# Swaps in a minibinder against a TACK group nucleotidyltransferase domain-containing protein

The target is a nucleotidyltransferase domain-containing protein from the TACK group.

Target sequence, possibly one domain of the protein: MDKHIIMDALERRKIHDNLGSYLEKIKMLILKVDPKAEIYLFGSVAEKKHTYSSDVDILVVTKENKLKILNELVKEEFTNFFEIHIKKPEEIGWYKKMAKLIRIF

Starting binder sequence: SKKERRDIIAIFSIIYTFLSLQFKRYGIKGGGKFLKEFARVMKKLGSMSYEQMARALKRLFRKLKRLFGKKYPRLIKLAKRHIRYVIPVD

Computed backbone of the complex, before any changes:
């Protein structure tokens, strides 16, 4: 078995067990670029249907250039275990209709 | 346009940062040399046409595929989850 598969599973478990602190760090990274950004959980974690193998889905709503947000996030390796959607306010209509959104700040 | 060039420069920077972390995580032999080549391309972006930038990025990803070997599909899957706006599609 590839040791990196095992280490990824352990890190994913750590993220899920400590989700609040990782979400706070994501918040700080995003707000550094756009203090008015809105950040939501959605997907299986927001619906409480997740397992340790589940993605943690994040929606970031910002008027800023998404590449600036992504550049800050990519610096932190733990963000590899999050699926981060970066959208402008006018682009979120379907998320509001189709997903359970939990604002995390 | 000026905005498009800034976006392309940001794209190269994001890919560089992501790859530097993955080379460290996977312990890929030749990763340091590859990153130096990547950085040389980044320093020349201001003097390249968009076609030259595209060819340079394509060439770098072919080398990246060879460096990661059997781990390349996993690398690309991870990149598509996290920096999907910037990863070239095959």
């Amino acid at each position: 078995m590839d040791k990196h598969i095992i280490m990824d599973a352990l890190e994913r478990r750590k993220i899920h067990d400590n989700l609040g602190s990782y979400l706070e760090k994501i918040k700080m990274l995003i707000l550094k670029v756009d203090p008015k950004a809105e950040i939501y959980l959605f997907g299986s974690v927001a619906e409480k249907k997740h397992t340790y193998s589940s993605d943690v889905d994040i929606l970031v709503v910002t008027k800023e250039n998404k590449l600036k947000i992504l550049n800050e996030l990519v610096k932190e390796e733990f963000t590899n275990f999050f699926e981060i959607h970066i959208k402008k306010p006018e682009e979120i209509g379907w998320y509001k209709k189709m997903a359970k959104l939990i604002r995390i700040f | 346009s000026k905005k498009e060039r800034r976006d392309i420069i940001a794209i190269f920077s994001i890919i560089y940062t992501f790859l530097s972390l993955q080379f460290k995580r996977y312990g890929i032999k030749g990763g340091g040399k590859f990153l130096k080549e990547f950085a040389r391309v980044m320093k020349k972006l201001g003097s390249m046409s968009y076609e030259q930038m595209a060819r340079a990025l394509k060439r770098l990803f072919r080398k990246l595929k060879r460096l990661f070997g059997k781990k390349y599909p996993r690398l690309i899957k991870l990149a598509k989850r996290h920096i999907r706006y910037v990863i070239p599609v095959d």

All structures and binding outcomes here are computed predictions, and none has been checked by experiment.

## Mutant 1: K33R/R84N/Y85F

Does K33R/R84N/Y85F help or hurt predicted binding?

Result: It hurts, so the starting design remains the parent, the best design so far on which each mutant is built. In the parent's helix 4, Arg84 forms a salt bridge with target Glu83, while Tyr85 lies against target Lys66, Leu70 and Ile86 and hydrogen-bonds to the Ile86 backbone. Binder Lys33, in helix 2, has no stable contact. The mutant cannot be placed reliably on the target, so no single swap can be blamed.

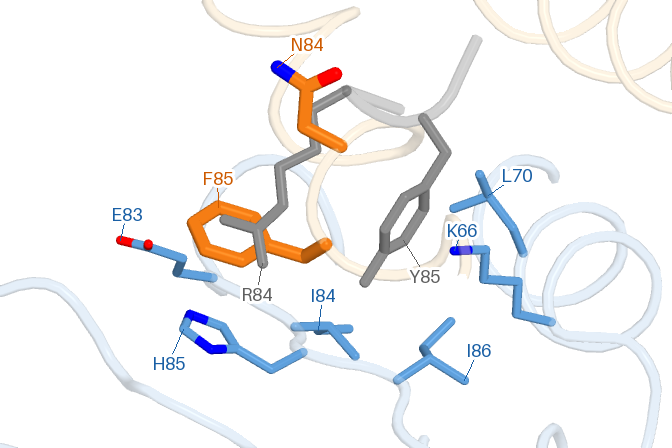
Y85F and R84N overlaid on the parent's pose, with old side chains gray, new ones orange, and target residues including Lys66, Leu70 and Glu83 blue. In every panel, a dashed line is a polar contact in that particular model; the description keeps to bonds found in a majority of the models.

## Mutant 2: R74F/R81Y/R84L

Which way does predicted affinity move with R74F/R81Y/R84L?

Result: Upward, and this becomes the parent. All three swaps lie in helix 4. Binder Phe74 rests on target His4, giving up a salt bridge to target Asp8. Binder Tyr81 hydrogen-bonds to the backbone of target Ile84, whereas the arginine paired with target Asp55 and sat near the positive target Arg12. Binder Leu84 loses the bridge to target Glu83. Relief of charge repulsion may help offset the lost bridges.

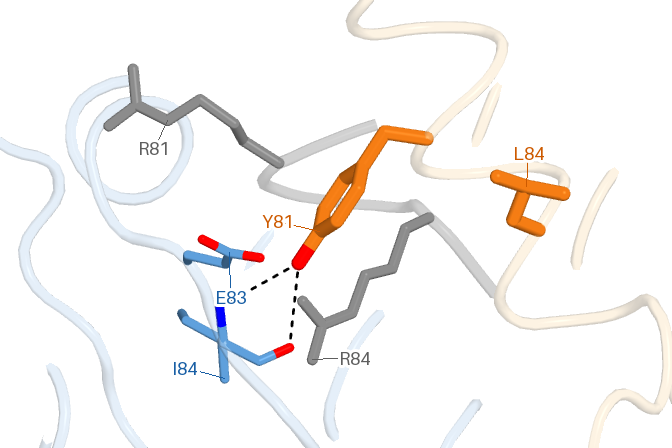
R81Y and R84L near target Glu83 and Ile84, with the old binder overlaid on the new pose.

## Mutant 3: F74R/Y85F

What would you expect F74R/Y85F to do to modelled binding?

Result: A large decline, and the parent stays. The swaps replace binder Phe74, which touches target His4, and remove the hydroxyl from binder Tyr85, which touches target Leu70. No dependable arrangement of the complex emerges, so there are no new contacts to explain the loss.

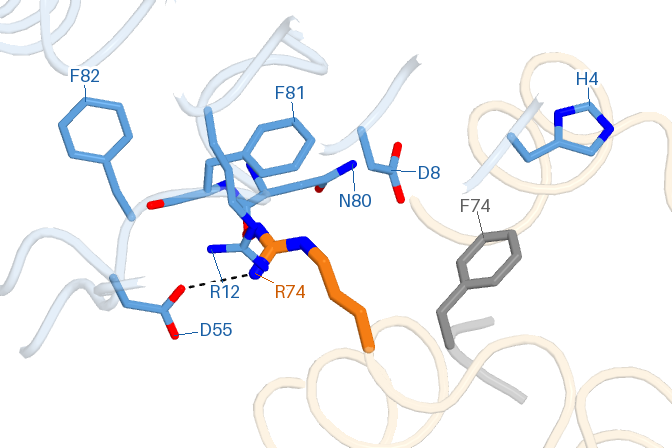
F74R with target residues including His4, Asp8, Arg12 and Asp55.

## Mutant 4: F74R/Y81R/Y85F/P88D

Going by the predictions, can you make F74R/Y81R/Y85F/P88D without losing binding?

Result: Yes, binding is predicted to improve greatly, and this becomes the parent. Binder Phe85 meets target Lys66 and Leu67 as well as Leu70, a largely nonpolar surface suited to its ring. Binder Arg74 pairs with target Asp55 and bonds to the target Asn80 backbone, despite nearby target Arg12. Binder Arg81 leans on target Glu83, while Asp88, in a binder loop, has no stable partner. Binder Gln22 also gains hydrogen bonds to target Glu77 and Asn80.

Only Y81R/P88D separates this mutant from the previous one, so the same F74R/Y85F pair can fare very differently depending on its company.

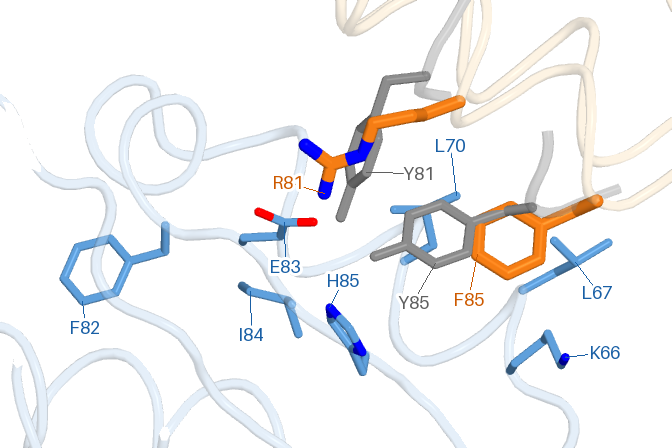
Y85F and Y81R with target residues including Lys66, Leu67, Leu70 and Glu83.

## Mutant 5: D7E/F12Y/F85Q

True or false: D7E/F12Y/F85Q is predicted to bind better than the parent.

Result: False, it falls far short and is dropped. Binder Gln85 hydrogen-bonds to the target Ile84 backbone but gives up the ring's contacts with target Lys66, Leu67 and Leu70. In binder helix 1, Glu7 loses the hydrogen bond to target Asn65, and position 12 stays off the interface. Uncovering the nonpolar patch is a plausible cost.

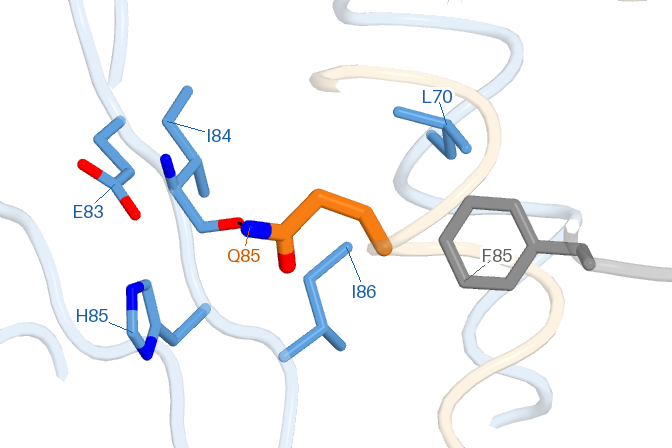
F85Q near target Leu70, Ile84 and Ile86, with the old binder overlaid on the new pose.

## Mutant 6: A10K/I11V/Y26W/V86T

Does A10K/I11V/Y26W/V86T help or hurt computed binding?

Result: It hurts badly, and the parent is kept. Binder Trp26, in helix 1, still touches target His4 and Met7 but lacks tyrosine's hydrogen bond to target Asp8. Binder Lys10 and Val11 make fuller contact with target Leu67, while binder Thr86 loses a faint one. The missing hydroxyl at 26 may matter, though the swaps cannot be separated.

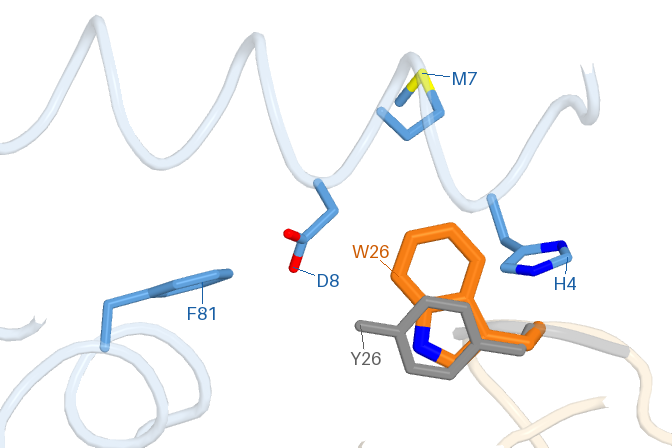
Y26W with target His4, Met7, Asp8 and Phe81.

## Mutant 7: I11L/L21V/L78R/V86K

In which direction does I11L/L21V/L78R/V86K move predicted affinity?

Result: Steeply downward, so none of the swaps is kept. The binder shifts on the target. Its Arg78 bridges to target Asp8 and Glu77, and its Lys86 lies against target Leu70 and Ile84, probably a poor setting for a charge. Binder Val21 touches target Glu77 instead of Lys75, and binder Leu11 has no stable contact. Hydrogen bonds from binder Gln22 to target Asn80 and from binder Tyr26 to target Asp8 disappear, and the new salt bridges apparently do not compensate.

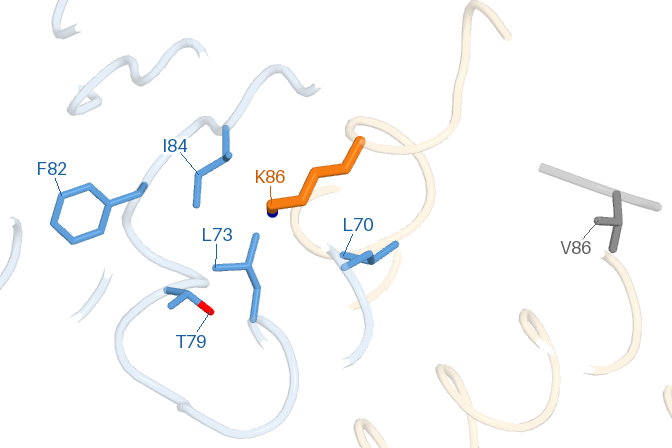
V86K near target Leu70, Phe82 and Ile84, with the old binder overlaid on the new pose.

## Mutant 8: R25H

If you tried R25H, what binding prediction would you anticipate?

Result: A large decline, so binder Arg25 stays. The histidine, in helix 1, keeps contact with target Met7 and adds a hydrogen bond to target Glu77. Elsewhere, however, binder Asp7 loses its bond to target Asn65 and binder Phe85 leaves target Leu67. The local gain may come at the expense of the wider fit.

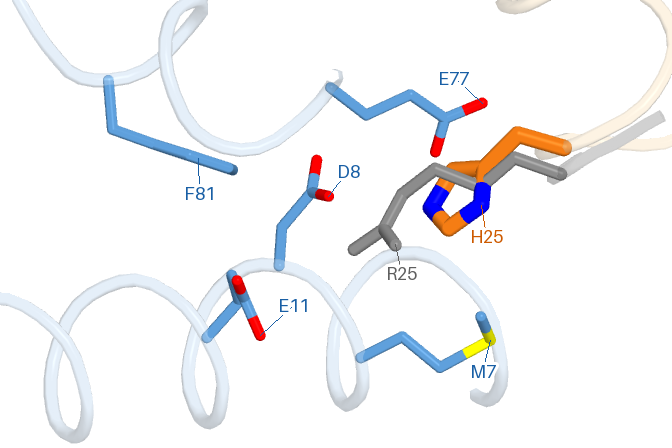
R25H with target residues including Met7, Glu11 and Glu77.

## Mutant 9: R6E/I14F/R25Q/L78I

Can you introduce R6E/I14F/R25Q/L78I without a predicted loss of binding?

Result: No, binding is expected to drop sharply, and the parent stays. The mutant has no trustworthy docked position. In the parent, Ile14 of helix 1 nestles among target Leu67, Leu70, Asn71 and Val74, where phenylalanine may fit poorly. However, binder Arg25 and Leu78, which touch target Met7 and Asn80 respectively, change too, as does the unengaged binder Arg6, so the cause is uncertain.

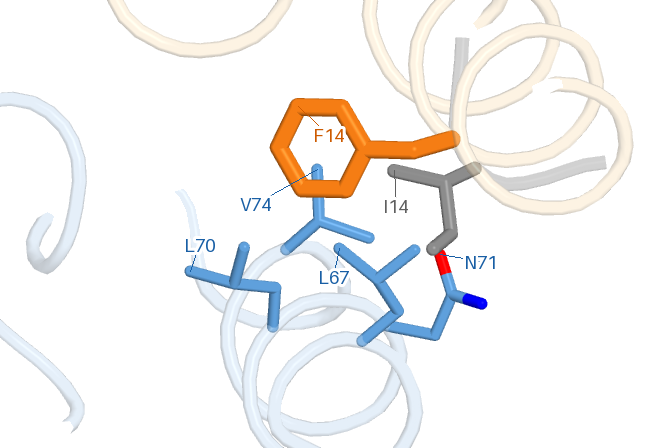
I14F with target Leu67, Leu70, Asn71 and Val74.

## Mutant 10: R62H

True or false: R62H would outperform the parent in modelled binding.

Result: True, and it becomes the parent. Binder position 62, in helix 3, has no lasting contact with the target as either residue. Elsewhere, binder Arg25 gains a salt bridge to target Glu11, and binder Arg81 gains one to target Asp55. Target Glu77 picks up binder Leu21 but loses its bond to binder Gln22. The effect seems indirect, and the contacts do not show how it arises.

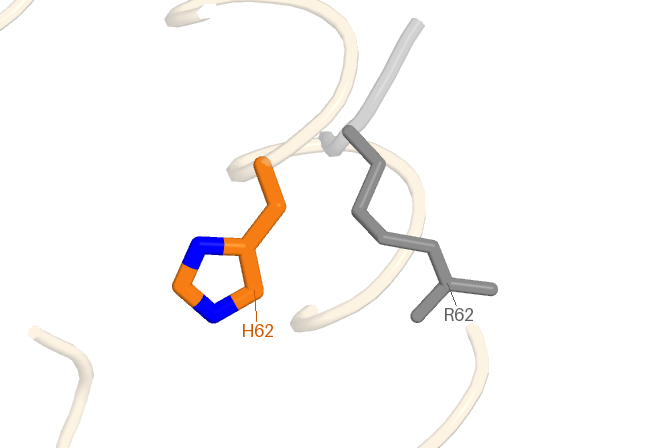
R62H, with no target residue near enough to be drawn.

## Mutant 11: R6N/R74E/R81S

Is R6N/R74E/R81S predicted to help or hurt binding?

Result: It hurts greatly and is set aside. Binder Arg74 and Arg81 both pair with target Asp55, and neither replacement does. Binder Glu74 hydrogen-bonds to target His4 but brings its negative charge near target Asp8. Binder Ser81 only grazes target Glu83, binder Asn6 is out of contact, and the binder moves. Removing positive charge opposite acidic residues probably contributes, although mutant 2 improved with aromatic residues at 74 and 81.

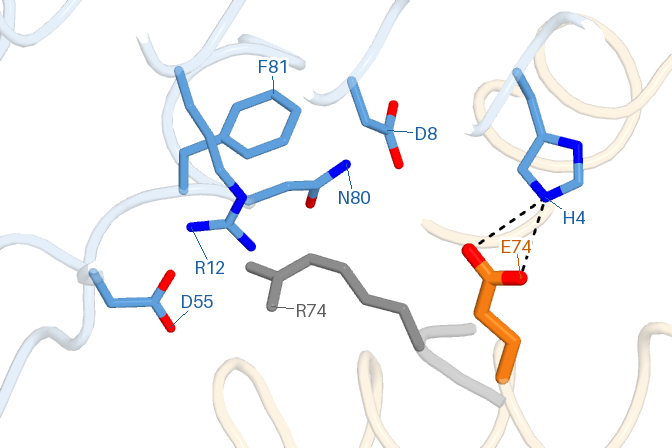
R74E with target residues including His4, Asp8, Arg12 and Asp55.

## Mutant 12: I14V/R25V/Y72D

Which way does computed affinity go with I14V/R25V/Y72D?

Result: Far downward, leaving the parent unchanged. The swaps shrink binder Ile14 at the nonpolar patch, remove the charge that pairs binder Arg25 with target Glu11, and replace the ring of binder Tyr72, which reaches target His4 from a loop. Any of these could matter, but the mutant's placement is too uncertain to tell.

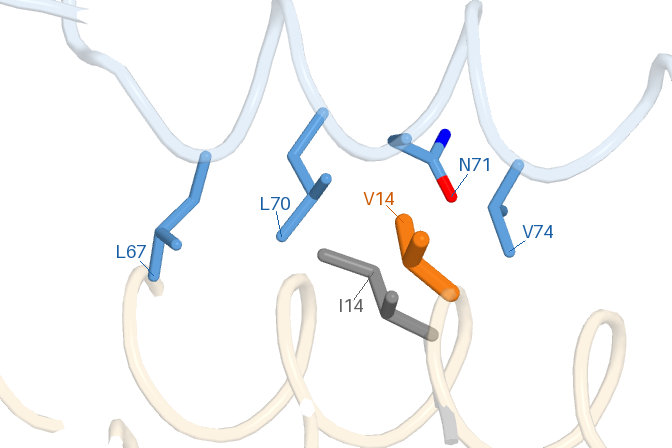
I14V overlaid on the parent's pose, with target Leu67, Leu70, Asn71 and Val74.

## Mutant 13: L21Y/Q22Y/Y26H/F85N

What change in predicted binding would you anticipate from L21Y/Q22Y/Y26H/F85N?

Result: A steep decline, and the mutant is dropped. Binder Asn85 keeps a backbone hydrogen bond with target Lys66 but loses the ring's packing against target Lys66, Leu67, Leu70 and Ile86. Binder His26 bonds to target Glu77 instead of covering target His4, Met7 and Asp8. Binder Tyr22 loses the bond to target Asn80, and binder Tyr21 retains only target Lys75. As in mutant 5, a polar residue at 85 seems a poor match.

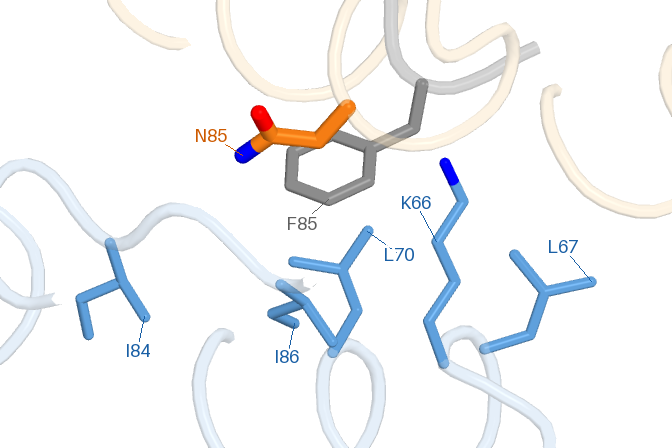
F85N with target Lys66, Leu67, Leu70, Ile84 and Ile86.

## Mutant 14: I11V/Y72L

Can you make I11V/Y72L and expect to preserve binding?

Result: No, predicted binding falls a long way, and the parent stays. Binder Leu72 does not hold target His4 as the tyrosine does, and binder Tyr26 loses packing against target Met7 and Asp8. Binder Val11 engages target Leu67 more fully, but binder Asp7 loses its bond to target Asn65. The ring at 72 may support the fit around target His4, though it is not tested alone.

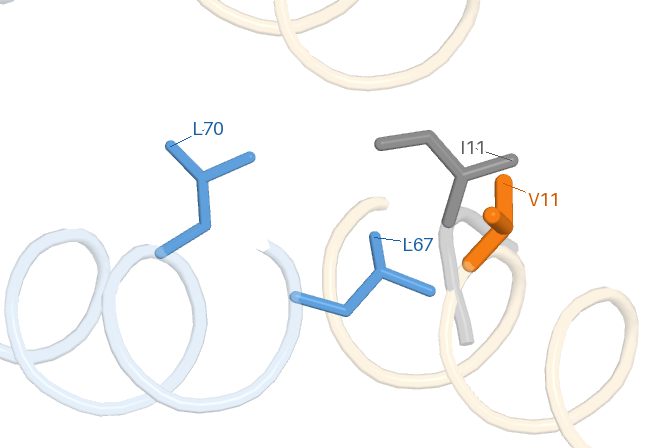
I11V with target Leu67 and Leu70.

## Mutant 15: A10V/K71M

True or false: A10V/K71M beats the parent in predicted binding.

Result: False, it does much worse and is not kept. Binder Val10 touches target Leu67, as alanine does. Binder Met71, in helix 3, stays against target His4 but loses the backbone hydrogen bond to it, and binder Val86 slips off target Leu67. These modest changes do not fully explain so large a drop.

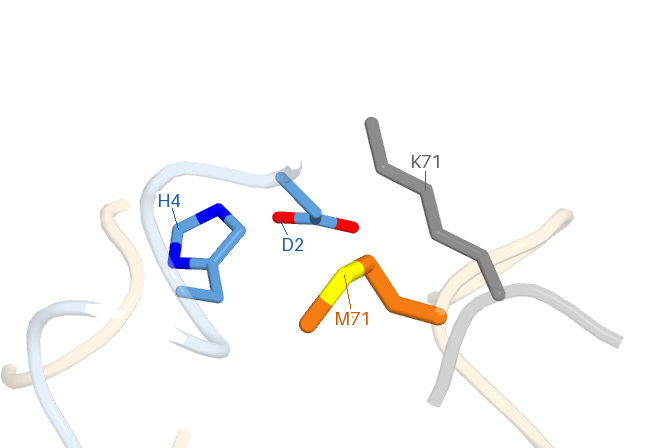
K71M with target Asp2 and His4.

## Mutant 16: A10E/I14L/Y26R/F85W

Does A10E/I14L/Y26R/F85W help or hurt modelled binding?

Result: It hurts severely, so the parent is retained. Binder Leu14, Trp85 and Val86 all lose their hold on target Leu67, and binder Glu10 merely brushes it. Binder Arg26 forms a salt bridge with target Asp8 but gives up target His4 and Met7. Poorer burial of target Leu67 is one likely cost.

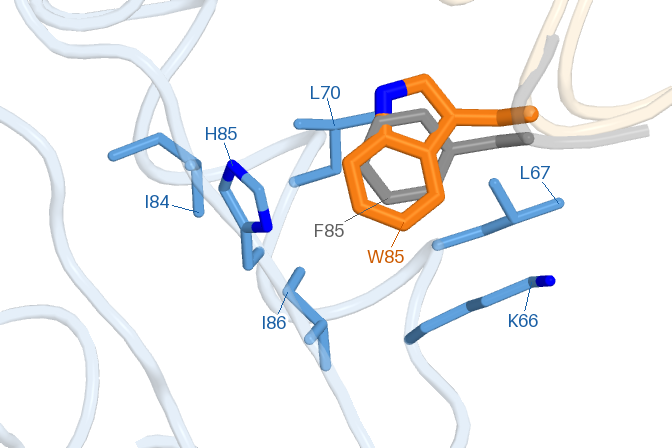
F85W with target residues including Lys66, Leu67, Leu70 and Ile86.

## Mutant 17: R6F

Where does predicted affinity move with R6F?

Result: Sharply downward, so binder Arg6 stays. This helix 1 position lies at the rim, where arginine skims target Asn65 and phenylalanine skims target Asn65 and Lys68. Farther away, binder Leu21, Arg25 and Phe85 lose contacts with target Glu77, Glu11 and Ile86 respectively. The local contacts explain little, which suggests an indirect effect.

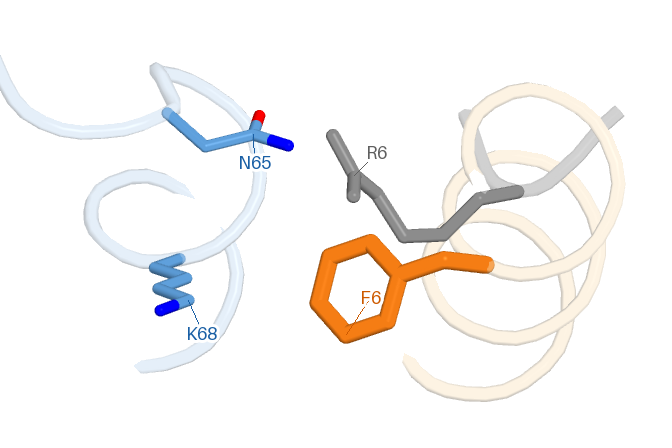
R6F with target Asn65 and Lys68.

## Mutant 18: Q22R/M53Q

If you tried Q22R/M53Q, what would you expect of computed binding?

Result: An improvement, and this becomes the parent. Binder Gln22, in helix 1, hydrogen-bonds to target Asn80. The longer, positive Arg22 still touches that residue and forms salt bridges with target Asp8, Glu11 and Glu77. Binder His82 gains a bond to target Thr79, although binder Asp7 loses its bond to target Asn65 and binder Phe85 leaves target Leu67. Matching the acidic cluster is the likeliest explanation, but M53Q, off the interface in helix 3, may contribute.

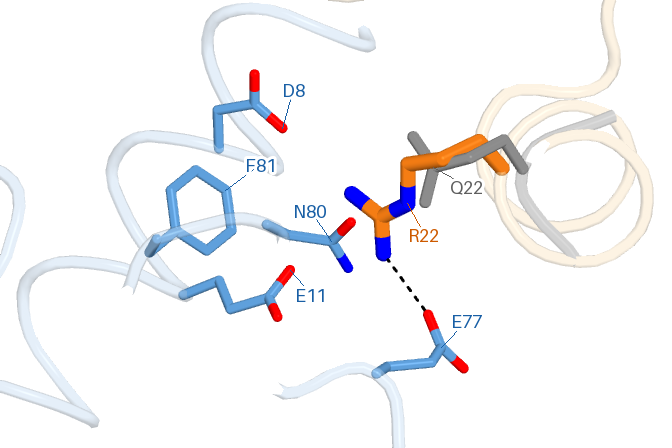
Q22R with target Asp8, Glu11, Glu77, Asn80 and Phe81.

## Mutant 19: I14L/F18V/V86A

Can you add I14L/F18V/V86A without sacrificing predicted binding?

Result: No, binding is expected to fall heavily, and the parent stays. As in mutant 16, binder Leu14 keeps target Leu70, Asn71 and Val74 but misses Leu67, which binder Ala86 now scarcely reaches. Binder Val18 settles against target Val74, while binder Arg81 loses target Glu83. Leucine and isoleucine are the same size, so branching may matter at 14.

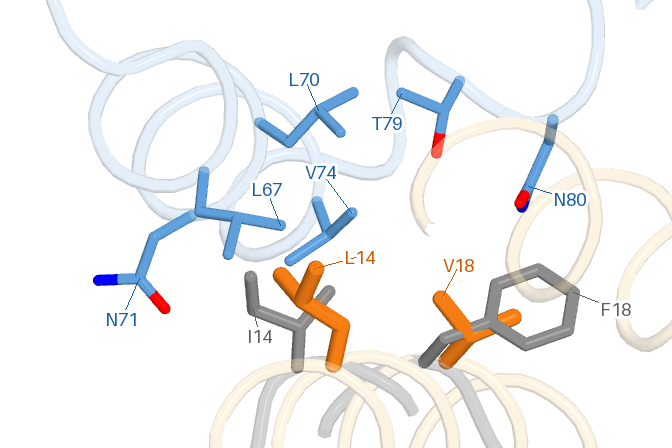
I14L and F18V with target residues including Leu67, Leu70, Asn71 and Val74.

## The resulting design

The overall best is mutant 18, predicted to bind far better than the starting design. It differs from the start by Q22R/M53Q/R62H/R84L/Y85F/P88D.

Final binder sequence: SKKERRDIIAIFSIIYTFLSLRFKRYGIKGGGKFLKEFARVMKKLGSMSYEQQARALKRLFHKLKRLFGKKYPRLIKLAKRHILFVIDVD

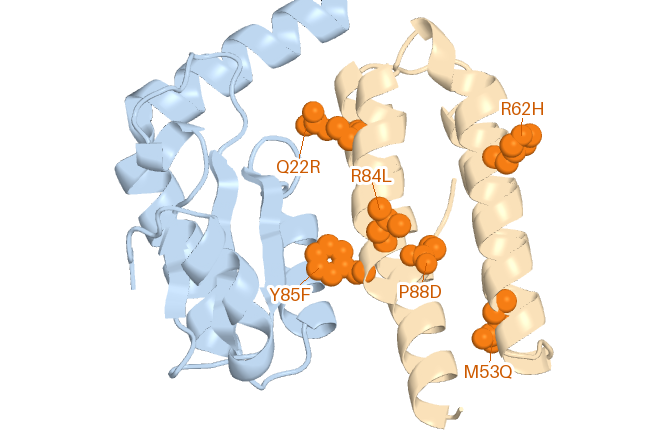
The whole final complex, with the target pale blue, the binder pale orange, and side chains that differ from the start as orange spheres.

## What this target wants from a binder

The predictions favor closely fitted nonpolar side chains over target Leu67, Leu70, Val74 and Ile86. Binder Ile14 and Phe85 carry this patch, supported by Ala10, Thr17 and Val86. Mutants with leucine, valine or phenylalanine at 14, or glutamine, asparagine or tryptophan at 85, all fare much worse, though each carries other swaps too.

Around target His4, the predictions favor the aromatic rings of binder Tyr26 and Tyr72, together with binder Lys71. Tyrosine at 26 offers both a flat surface and a hydrogen bond to target Asp8, a combination that tryptophan, histidine and arginine do not reproduce.

For the target's acidic residues, they favor long, positive side chains: binder Arg22 facing target Asp8, Glu11 and Glu77, and binder Arg74 and Arg81 facing target Asp55. Placement seems to matter, since mutants with arginine at binder position 26 or 78 form salt bridges and still do poorly. Single swaps also support binder Arg6, Arg25 and, away from the interface, His62.

The predictions argue against polar residues at binder position 85, negative charge at 74, histidine at 25 and phenylalanine at 6. More broadly, they favor adding polar contacts only where the nonpolar fit is largely preserved.